The target is a TOBE domain-containing protein from Flammeovirga, possibly a single domain of it. The binder is a minibinder of 81 residues.

Target sequence: MNRFTGIITRIDGQQNIHQLSIQLNDVSFRALIIDHEINPINFSVGDKVGVIFKDSEVFMGKDHIEHISIQNQVSGVIKNIEIGDVLSRVFLETSIGMVSSLISSSSVKRLDFKKGEKACAFIKTNEIILEKI

Starting design: NEETKEEIAEKIIAKFAELNGEKGKEAARELASKIKEMAKSEEGEKLFVRTTVRLVNELVPEGSEPEKELYSLMWRLVAAN

Structure prediction before any mutation:
């Protein structure tokens, strides 16, 4: 489970669908929030929030990709890889902290991920959970 | 990498002062006032953030490198507070 503290800088959208911009050091994250009609959203610009996403929802690539719909892309250096038979965990040291990704071991091998090399973590906006602090 | 609250504050103020001549200098002065208030309360901290966002929207193109730098400094100052 990845968990960071961010600051809300922007709230876009209307009614029950909003996209929030959350600043994490030098990275601006985007989160898609759908209000439940009986539990309306209560986030405001300036709020400190927990930014949470599962390591199984983190995609890994070799570099930033400009022409892709995934908005959250965080570059860093691979600090460690825990290799299993089927699944491997990649630890990416980034400006926002250590990002953990759980991907297939065949993907680690195919992409030739190694400790000390550059990589990029990708997280979809709808996989971000925000927590009031 | 010893970035103090005071060093971060000086950087964000200087960055605004470099923008748009007198408008940037006015923004830097307003922000300096809000930084003093942020140390006093959580309400002051929130006011600092909202003021920073407003000033960025007024003075800085969306998606630009200055925008990224100012928001990074804002975040670091809050984290240091």
């Amino acid at each position: 489970m990845n968990r960071f503290t961010g600051i809300i800088t922007r709230i876009d959208g209307q009614q029950n669908i909003h996209q929030l911009s959350i600043q994490l050091n030098d990275v601006s994250f985007r989160a898609l929030i759908i209000d439940h009609e009986i539990n309306p959203i209560n986030f405001s610009v300036g709020d400190k929030v927990g930014v949470i996403f599962k390591d199984s929802e983190v995609f890994m690539g070799k570099d930033h990709i400009e022409h892709i719909s995934i908005q959250n892309q965080v570059s860093g250096v691979i600090k460690n890889i825990e290799i299993g038979d089927v699944l491997s965990r990649v630890f990416l040291e980034t400006s926002i902290g250590m990002v953990s990704s759980l991907i297939s071991s065949s993907s680690v091998k195919r992409l030739d991920f190694k400790k000390g090399e550059k990589a990029c973590a990708f997280i979809k906006t709808n996989e971000i959970i925000l927590e009031k602090i | 990498n010893e970035e103090t609250k005071e060093e971060i504050a000086e950087k964000i103020i200087a960055k605004f002062a470099e923008l748009n001549g007198e408008k940037g200098k006015e923004a830097a002065r307003e922000l300096a006032s809000k930084i003093k208030e942020m140390a006093k309360s959580e309400e002051g901290e929130k006011l600092f953030v909202r003021t920073t966002v407003r000033l960025v929207n007024e003075l800085v193109p969306e998606g630009s490198e200055p925008e990224k730098e100012l928001y990074s400094l804002m975040w670091r100052l809050v984290a240091a507070n």

The starting design lays its third and fourth helices against the target's strands and nearby loops. On helix 3, Lys46 pairs with the target's Asp47, Val49 packs on Ile7 and Gly46, Arg50 hydrogen-bonds to the backbone of Val45, and Val53 covers Thr9 and Val45. On helix 4, Tyr71 rests on Thr9 and Gln23, Ser72 hydrogen-bonds to Asn25, Val78 meets Ile7, and Trp75 spans Ile7, Gln23, Leu24 and Asn25 while hydrogen-bonding to the backbone of Thr5 and Gln23. In a loop, Glu62 forms a salt bridge with the target's Arg10.

Every structure and every effect on binding described here comes from a prediction model's scoring of the interface, not from a laboratory measurement. Whether any of these designs really binds is unknown. The starting design is the first running best, and each variant is built on the running best of its moment.

## Glu45→Arg

Glu45, on helix 3 of the binder, makes only light contact with the target's Lys48. The substitution swaps its negative charge for a positive one. Is binding to the target enhanced by the Glu45→Arg variant?

No, it is predicted to be diminished, so the starting design remains the running best. Arg45 finds no steady partner on the target. Nearby, Lys46 gives up its salt bridge with Asp47 while Arg50 gains one, and Trp75 loses its packing on Ile7. A likely reason is charge: arginine and Lys48 are both positive and should repel.

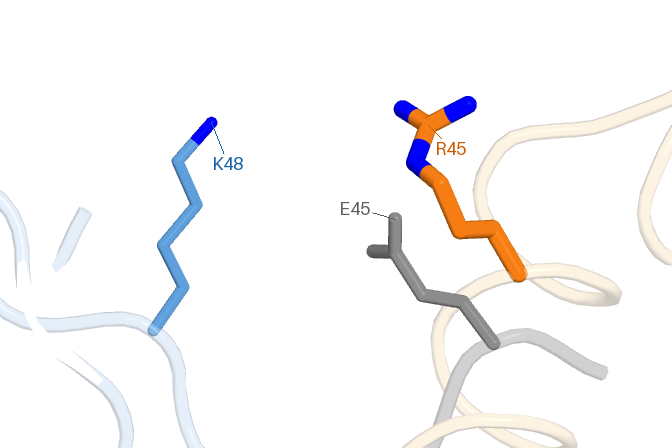
Close-up of Glu45→Arg, with the old side chain in gray, the new one in orange and the target's Lys48 in blue. The close-ups each come from a single predicted structure, whose polar contacts are dashed; the text follows the consensus of the predictions, so the two can differ.

## Val49→Met with Val53→Ala

Both residues sit on helix 3. Val49 packs on the target's Ile7 and Gly46, and Val53 on Thr9 and Val45. One substitution lengthens a side chain and the other shortens one. Determine whether the Val49→Met, Val53→Ala variant retains, exceeds, or falls short of the binding of the running best.

It is predicted to fall far short, and it is set aside. Met49 keeps Ile7 but trades Gly46 for Lys48, while Ala53 merely grazes Ile8, Thr9 and Val45. The smaller alanine probably leaves part of the surface uncovered, though the pair was tried together and neither substitution can be blamed alone.

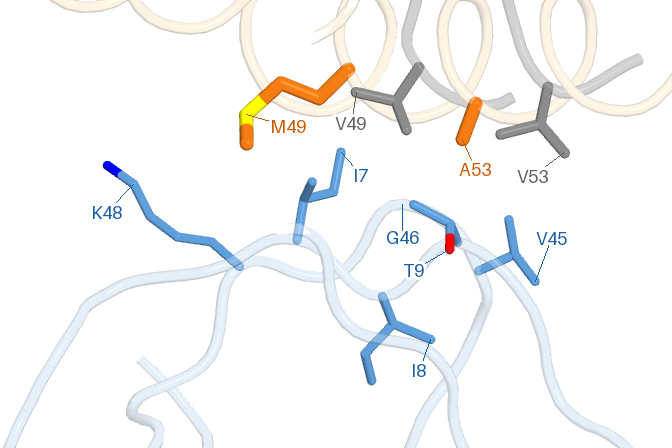
Close-up of Val49→Met and Val53→Ala, with the target's Ile7, Ile8, Thr9, Val45, Gly46 and Lys48.

## Tyr71→Phe

Tyr71, on helix 4, packs on the target's Thr9 and Gln23. The substitution removes its hydroxyl and keeps the ring. May I ask you to tell me whether the Tyr71→Phe variant binds the target less or more avidly than the running best?

More avidly, by prediction, and it becomes the running best. Phe71 packs on the same two residues. Elsewhere, Arg50 takes over the salt bridge with Asp47 from Lys46, and Asn57 begins to hydrogen-bond to the backbone of Thr9, while Ser72 loses its hydrogen bond to Asn25. Perhaps the hydroxyl, which has no recorded partner, was a polar group buried at a cost.

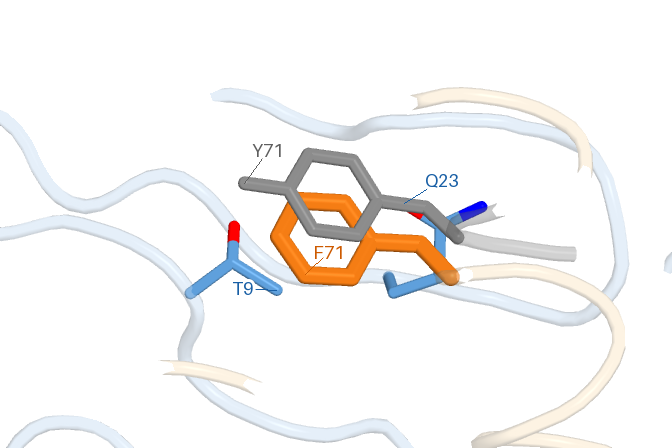
Close-up of Tyr71→Phe, with the target's Thr9 and Gln23.

## Trp75→Ser

In the running best, Trp75 on helix 4 packs on the target's Gln23, Leu24 and Asn25 and hydrogen-bonds to the backbone of Thr5. The substitution replaces a large aromatic side chain with a tiny polar one. Classify the effect of Trp75→Ser on binding to the target as increased, decreased, or unchanged.

Essentially unchanged, according to the model, so the running best stays as it was. Ser75 touches only Asn25, where it also hydrogen-bonds to the backbone. Much packing is lost without a predicted penalty, which suggests that the tryptophan's bulk contributes less than its many contacts imply.

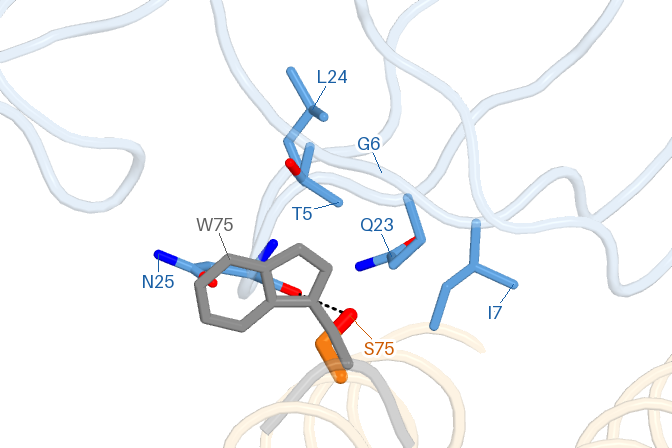
Close-up of Trp75→Ser, with the target's Thr5, Gly6, Ile7, Gln23, Leu24 and Asn25.

## Val78→Ile

Val78, near the end of helix 4, packs on the target's Ile7 and Lys48. The substitution adds a single carbon to a greasy side chain. Is binding to the target enhanced by the Val78→Ile variant?

No, it is predicted to be greatly diminished, and the running best is kept. Ile78 still packs on Ile7 but loses Lys48. Arg50 drops its salt bridge with Asp47, which Lys46 picks up, and Asn57 loses its hydrogen bond to the backbone of Thr9. The extra bulk may be hard to fit here, shifting contacts elsewhere.

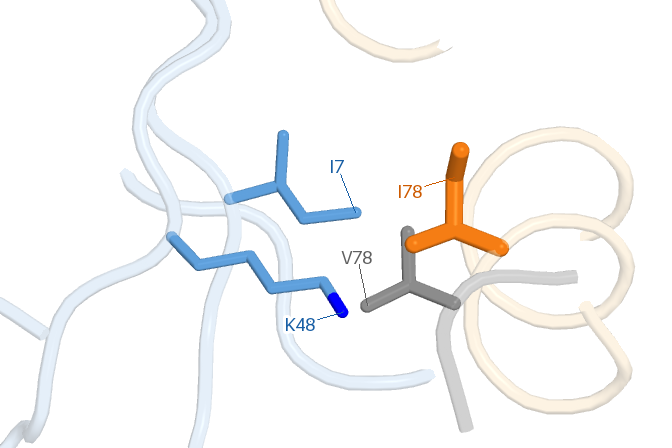
Close-up of Val78→Ile, with the target's Ile7 and Lys48.

## Val49→Ser with Trp75→Tyr

In the running best, Val49 packs on the target's Ile7, and Trp75 covers Gln23, Leu24 and Asn25 with a hydrogen bond to the backbone of Thr5. Determine whether the Val49→Ser, Trp75→Tyr variant retains, exceeds, or falls short of the binding of the running best.

It is predicted to exceed it, and it becomes the running best. Ser49 leaves Ile7 and instead packs on Gly46, hydrogen-bonding to its backbone. Tyr75 keeps the packing of Trp75 but not its hydrogen bond. A small polar side chain plausibly suits the space beside a glycine, yet the two substitutions arrive together and the gain cannot be divided between them.

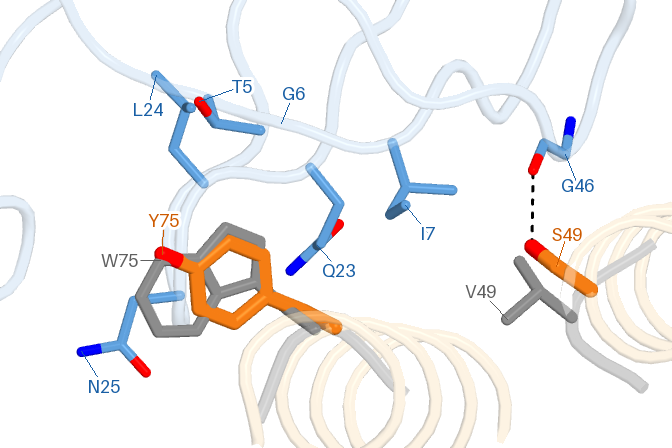
Close-up of Trp75→Tyr and Val49→Ser, with the target's Thr5, Gly6, Ile7, Gln23, Leu24, Asn25 and Gly46.

## Tyr75→Ser

Tyr75 now packs on the target's Gln23, Leu24 and Asn25. This substitution puts serine at position 75 again, this time beside Ser49. May I ask you to tell me whether the Tyr75→Ser variant binds the target less or more avidly than the running best?

About equally avidly, the model expects, so Tyr75 stays. Ser75 packs on Gln23 and hydrogen-bonds to the backbone of Asn25, and Glu45 gains a salt bridge with Lys48. As with tryptophan, losing the aromatic ring costs little, perhaps because the new polar contacts make up for it.

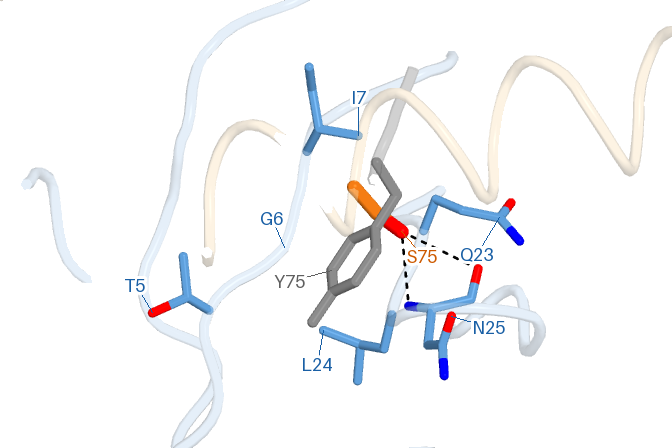
Close-up of Tyr75→Ser, with the target's Thr5, Gly6, Ile7, Gln23, Leu24 and Asn25.

## Phe71→Tyr

Phe71 packs on the target's Thr9 and Gln23. The substitution restores the hydroxyl of the starting design, now with Ser49 and Tyr75 in place. Classify the effect of Phe71→Tyr on binding to the target as increased, decreased, or unchanged.

Decreased, by prediction, so Phe71 is retained. Tyr71 packs on the same two residues and nothing else is recorded as changing. The contacts alone do not explain the loss, but it mirrors the earlier gain and fits the idea that a hydroxyl without a partner is unwelcome here.

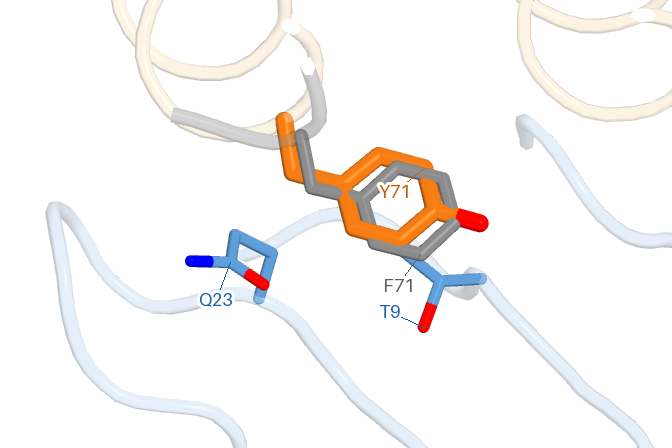
Close-up of Phe71→Tyr, with the target's Thr9 and Gln23.

## Arg50→Lys with Phe71→Tyr

Arg50, on helix 3, packs on the target's Gly46 and forms a salt bridge with Asp47. Phe71 packs on Thr9 and Gln23. Is binding to the target enhanced by the Arg50→Lys, Phe71→Tyr variant?

No, it is predicted to be greatly diminished, and the running best stands. Lys50 keeps both contacts and adds a hydrogen bond to the backbone of Val45, yet Ser49 and Asn57 lose their hydrogen bonds and Val53 its packing on Gly46. Phe71→Tyr alone is predicted to do less harm, so lysine probably adds to the loss, though its own contacts do not show why.

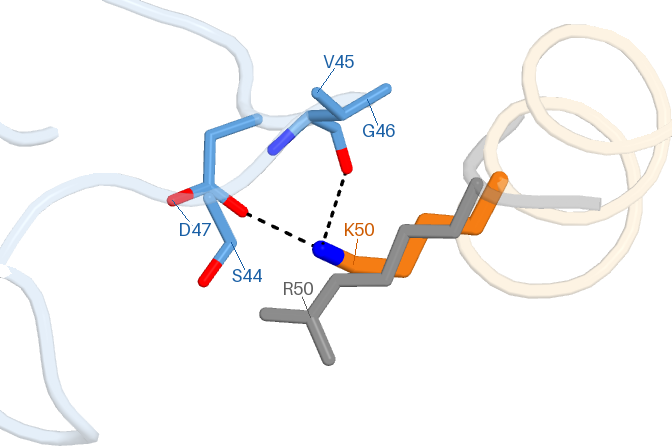
Close-up of Arg50→Lys, with the target's Ser44, Val45, Gly46 and Asp47.

## Phe71→Trp

Phe71 still packs on the target's Thr9 and Gln23. The substitution keeps an aromatic side chain but makes it larger. Determine whether the Phe71→Trp variant retains, exceeds, or falls short of the binding of the running best.

It is predicted to fall far short, leaving Phe71 in place. The model cannot settle the interface well enough for Trp71's contacts to be read. Tryptophan is probably too bulky for this spot.

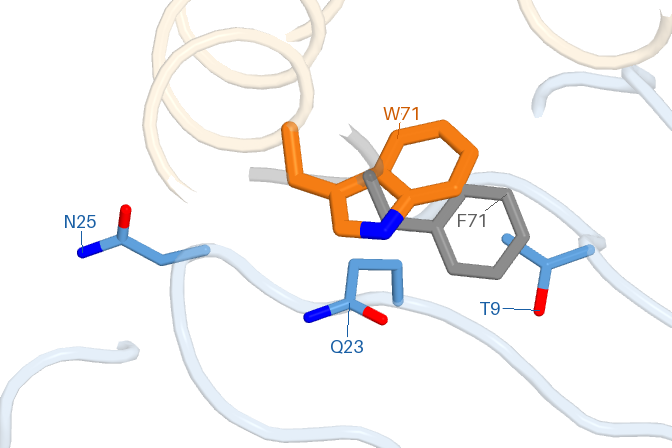
Close-up of Phe71→Trp, with the target's Thr9, Gln23 and Asn25.

## Tyr75→Asn

Tyr75 packs on the target's Gln23, Leu24 and Asn25. The substitution offers a short amide instead of a ring. May I ask you to tell me whether the Tyr75→Asn variant binds the target less or more avidly than the running best?

Far less avidly, by prediction, so Tyr75 is kept. Asn75 hydrogen-bonds to the backbone of Gln23 and Asn25 but packs only on Asn25. New hydrogen bonds do not rescue it, and because serine is tolerated here with similarly little packing, the contacts leave the size of this loss unexplained.

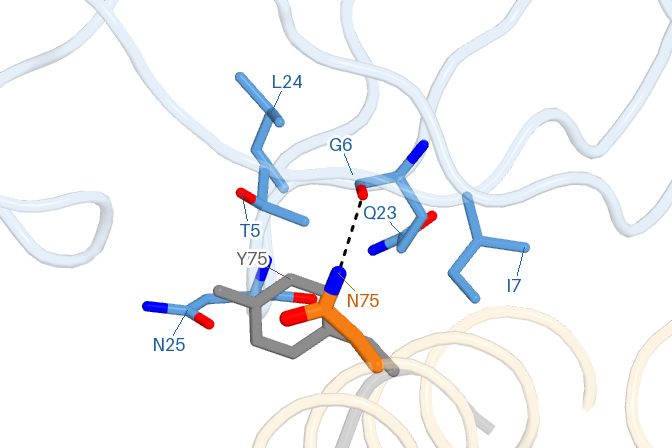
Close-up of Tyr75→Asn, with the target's Thr5, Gly6, Ile7, Gln23, Leu24 and Asn25.

## Tyr75→Gln

The same tyrosine, on the same three target residues, now gives way to a longer amide. Classify the effect of Tyr75→Gln on binding to the target as increased, decreased, or unchanged.

Decreased, the model predicts, and the running best is unchanged. Gln75 retains all the packing on Gln23, Leu24 and Asn25 and adds hydrogen bonds to the backbone of Thr5 and Asn25. On paper that looks richer, so the contacts do not account for the result. One possibility is the cost of fixing a flexible, polar side chain in place.

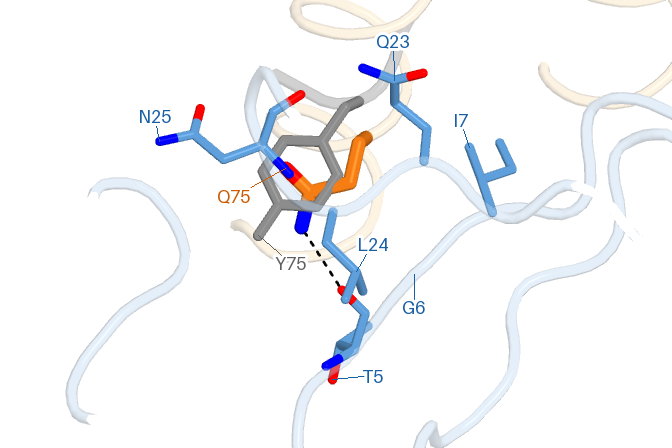
Close-up of Tyr75→Gln, with the target's Thr5, Gly6, Ile7, Gln23, Leu24 and Asn25.

## Ser49→Gln

Ser49 packs on the target's Gly46 and hydrogen-bonds to its backbone. Glutamine is also polar but much longer. Is binding to the target enhanced by the Ser49→Gln variant?

No, it is predicted to be greatly diminished, so Ser49 remains. Gln49 keeps the hydrogen bond to the backbone of Gly46 but loses the packing, even as Tyr75 gains a hydrogen bond to the backbone of Thr5. Size is the likely problem, since polarity is preserved.

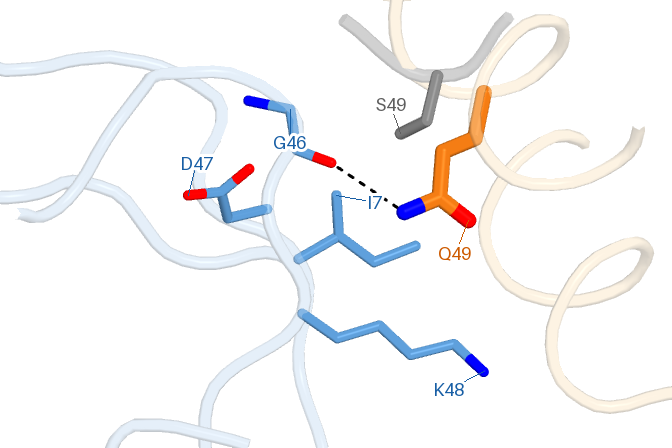
Close-up of Ser49→Gln, with the target's Ile7, Gly46, Asp47 and Lys48.

## Ser33→Arg with Thr52→Phe and Ser72→Asp

Ser33 on helix 2 and Thr52 on helix 3 have no steady contact with the target, while Ser72 on helix 4 lightly touches Gln23 and Asn25. Determine whether the Ser33→Arg, Thr52→Phe, Ser72→Asp variant retains, exceeds, or falls short of the binding of the running best.

It is predicted to fall far short and is not carried forward. Arg33 and Phe52 still reach nothing on the target, and Asp72 packs on Asp26. Ser49 also loses its hydrogen bond to the backbone of Gly46. Two negative charges side by side, at Asp72 and Asp26, are a plausible fault, but the three substitutions cannot be separated.

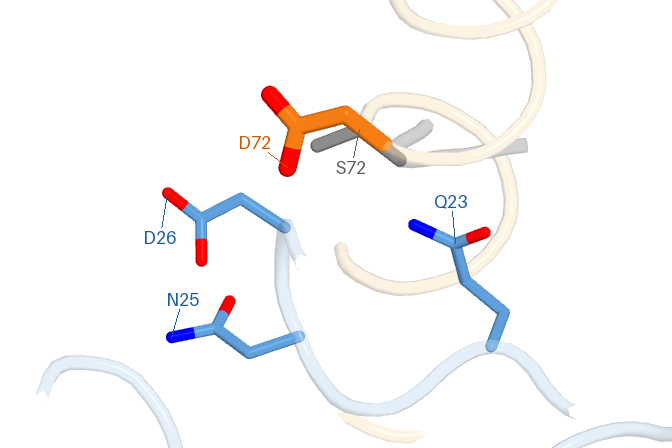
Close-up of Ser72→Asp, with the target's Gln23, Asn25 and Asp26.

## Asn57→Glu

Asn57, toward the end of helix 3, hydrogen-bonds to the backbone of the target's Thr9. The substitution introduces a longer, negatively charged side chain. May I ask you to tell me whether the Asn57→Glu variant binds the target less or more avidly than the running best?

Far less avidly, according to the prediction, and Asn57 is kept. Glu57 makes no steady contact with the target, so the hydrogen bond to Thr9 disappears. Ser49 loses its own hydrogen bond and Val53 its packing on Gly46. The lost hydrogen bond probably matters, along with a charge left without a partner.

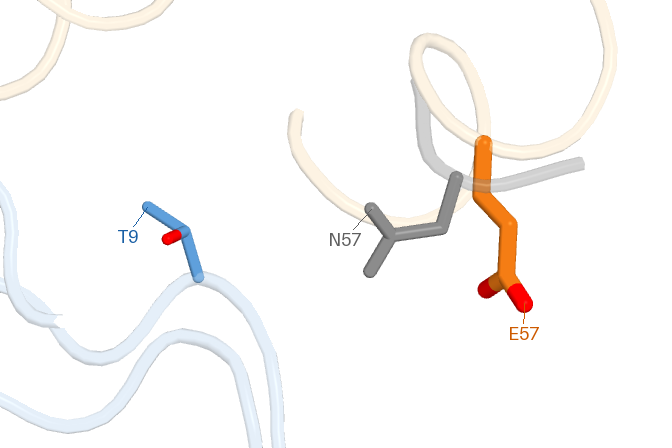
Close-up of Asn57→Glu, with the target's Thr9.

## Phe71→Tyr with Tyr75→Trp and Val78→Tyr

All three residues lie on helix 4. Phe71 packs on the target's Thr9 and Gln23, Tyr75 on Gln23, Leu24 and Asn25, and Val78 on Ile7 and Lys48. Classify the effect of Phe71→Tyr, Tyr75→Trp, Val78→Tyr on binding to the target as increased, decreased, or unchanged.

Strongly decreased, by prediction, so the running best holds. Tyr71 and Tyr78 keep their predecessors' partners, while Trp75 loses Gln23. Phe71→Tyr is predicted to be harmful alone, but less so than this trio. The added bulk at positions 75 and 78 may account for the rest, with no way to apportion it.

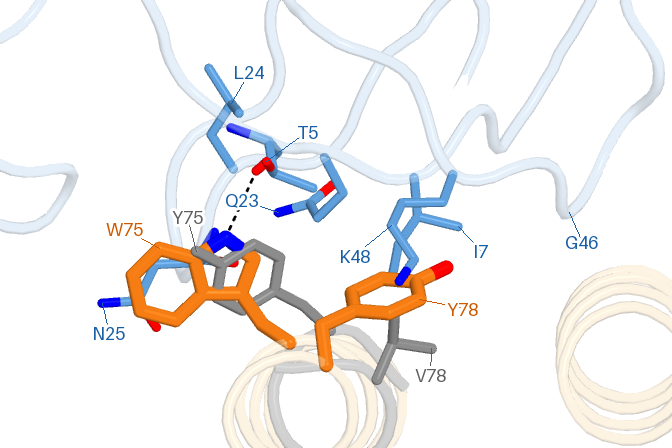
Close-up of Tyr75→Trp and Val78→Tyr, with the target's Thr5, Ile7, Gln23, Leu24, Asn25, Gly46 and Lys48.

## Arg50→Met

Arg50 packs on the target's Gly46 and pairs with Asp47. Methionine offers length without charge. Is binding to the target enhanced by the Arg50→Met variant?

No, the model predicts that it is greatly diminished, and Arg50 stays. Met50 still packs on Gly46 but cannot form the salt bridge. Lys46 takes up Asp47 instead, yet Ser49 loses its hydrogen bond and Val53 its packing on Gly46. The loss of positive charge beside Asp47 is a likely cause, though lysine's poor showing suggests that charge is not the whole story.

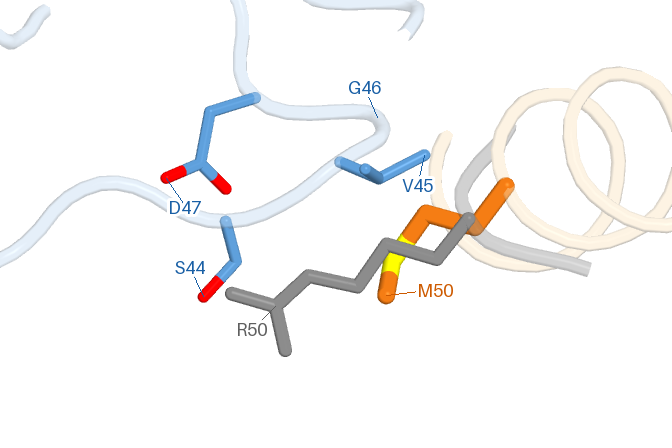
Close-up of Arg50→Met, with the target's Ser44, Val45, Gly46 and Asp47.

## Ser72→Gln with Met74→Ala and Ala79→Met

These three positions are on helix 4. Ser72 lightly touches the target's Gln23 and Asn25, while Met74 and Ala79 have no steady contact with it. Determine whether the Ser72→Gln, Met74→Ala, Ala79→Met variant retains, exceeds, or falls short of the binding of the running best.

It is predicted to exceed it, and it becomes the running best. Gln72 packs on Asp26, Ala74 comes lightly against Ile7, Met79 packs on Thr5, and Tyr75 adds Gly6. The longer side chains at 72 and 79 plausibly cover more of the target, and glutamine does so without a charge facing Asp26. The share of each substitution remains unknown.

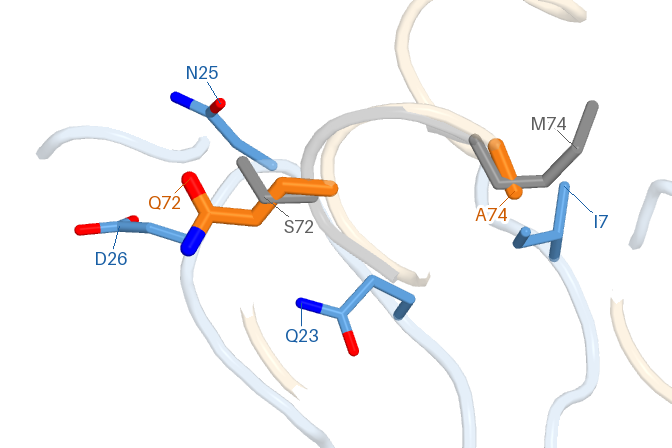
Close-up of Ser72→Gln and Met74→Ala, with the target's Ile7, Gln23, Asn25 and Asp26.

## The best design and what this target wants

The last variant is the best design overall, predicted to bind far better than the starting design.

Final design: NEETKEEIAEKIIAKFAELNGEKGKEAARELASKIKEMAKSEEGEKLFSRTTVRLVNELVPEGSEPEKELFQLAYRLVMAN

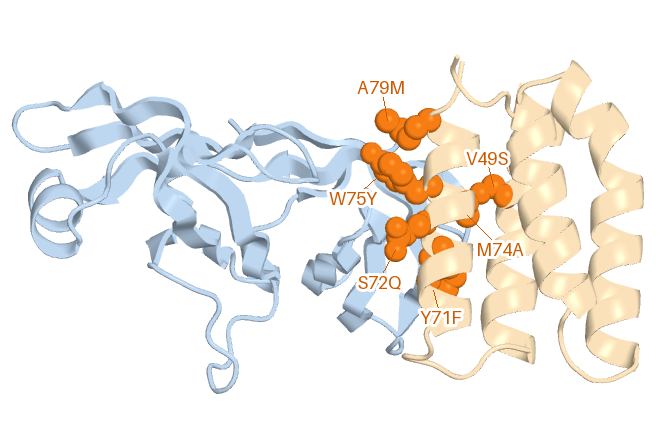
The whole final complex, with the target in pale blue, the binder in pale orange, and the side chains that differ from the start as orange spheres.

The predictions favor a binder whose helices 3 and 4 carry the interface. On helix 3, position 49 favors a small side chain such as serine beside Gly46; glutamine fares badly there, and methionine does so alongside another change. Position 50 favors arginine, near Gly46 and Asp47, and position 57 favors asparagine, hydrogen-bonding to the backbone of Thr9. Val53 and Glu62 keep useful-looking contacts, but neither is tested on its own.

On helix 4, position 71 favors phenylalanine: an aromatic ring without a hydroxyl, and no larger. Position 78 favors valine over even slightly bulkier isoleucine. Position 75 accepts tyrosine or serine but not asparagine or glutamine, for reasons the contacts do not reveal. Glutamine at 72 and methionine at 79 belong to a favorable set, with their separate merits unproven.

What to avoid is positive charge at position 45, near Lys48, and probably negative charge at 72, near Asp26. Extra bulk is also risky at 49, 71 and 78. Finally, an added hydrogen bond is no guarantee of a better prediction: several variants gain one and still fall behind.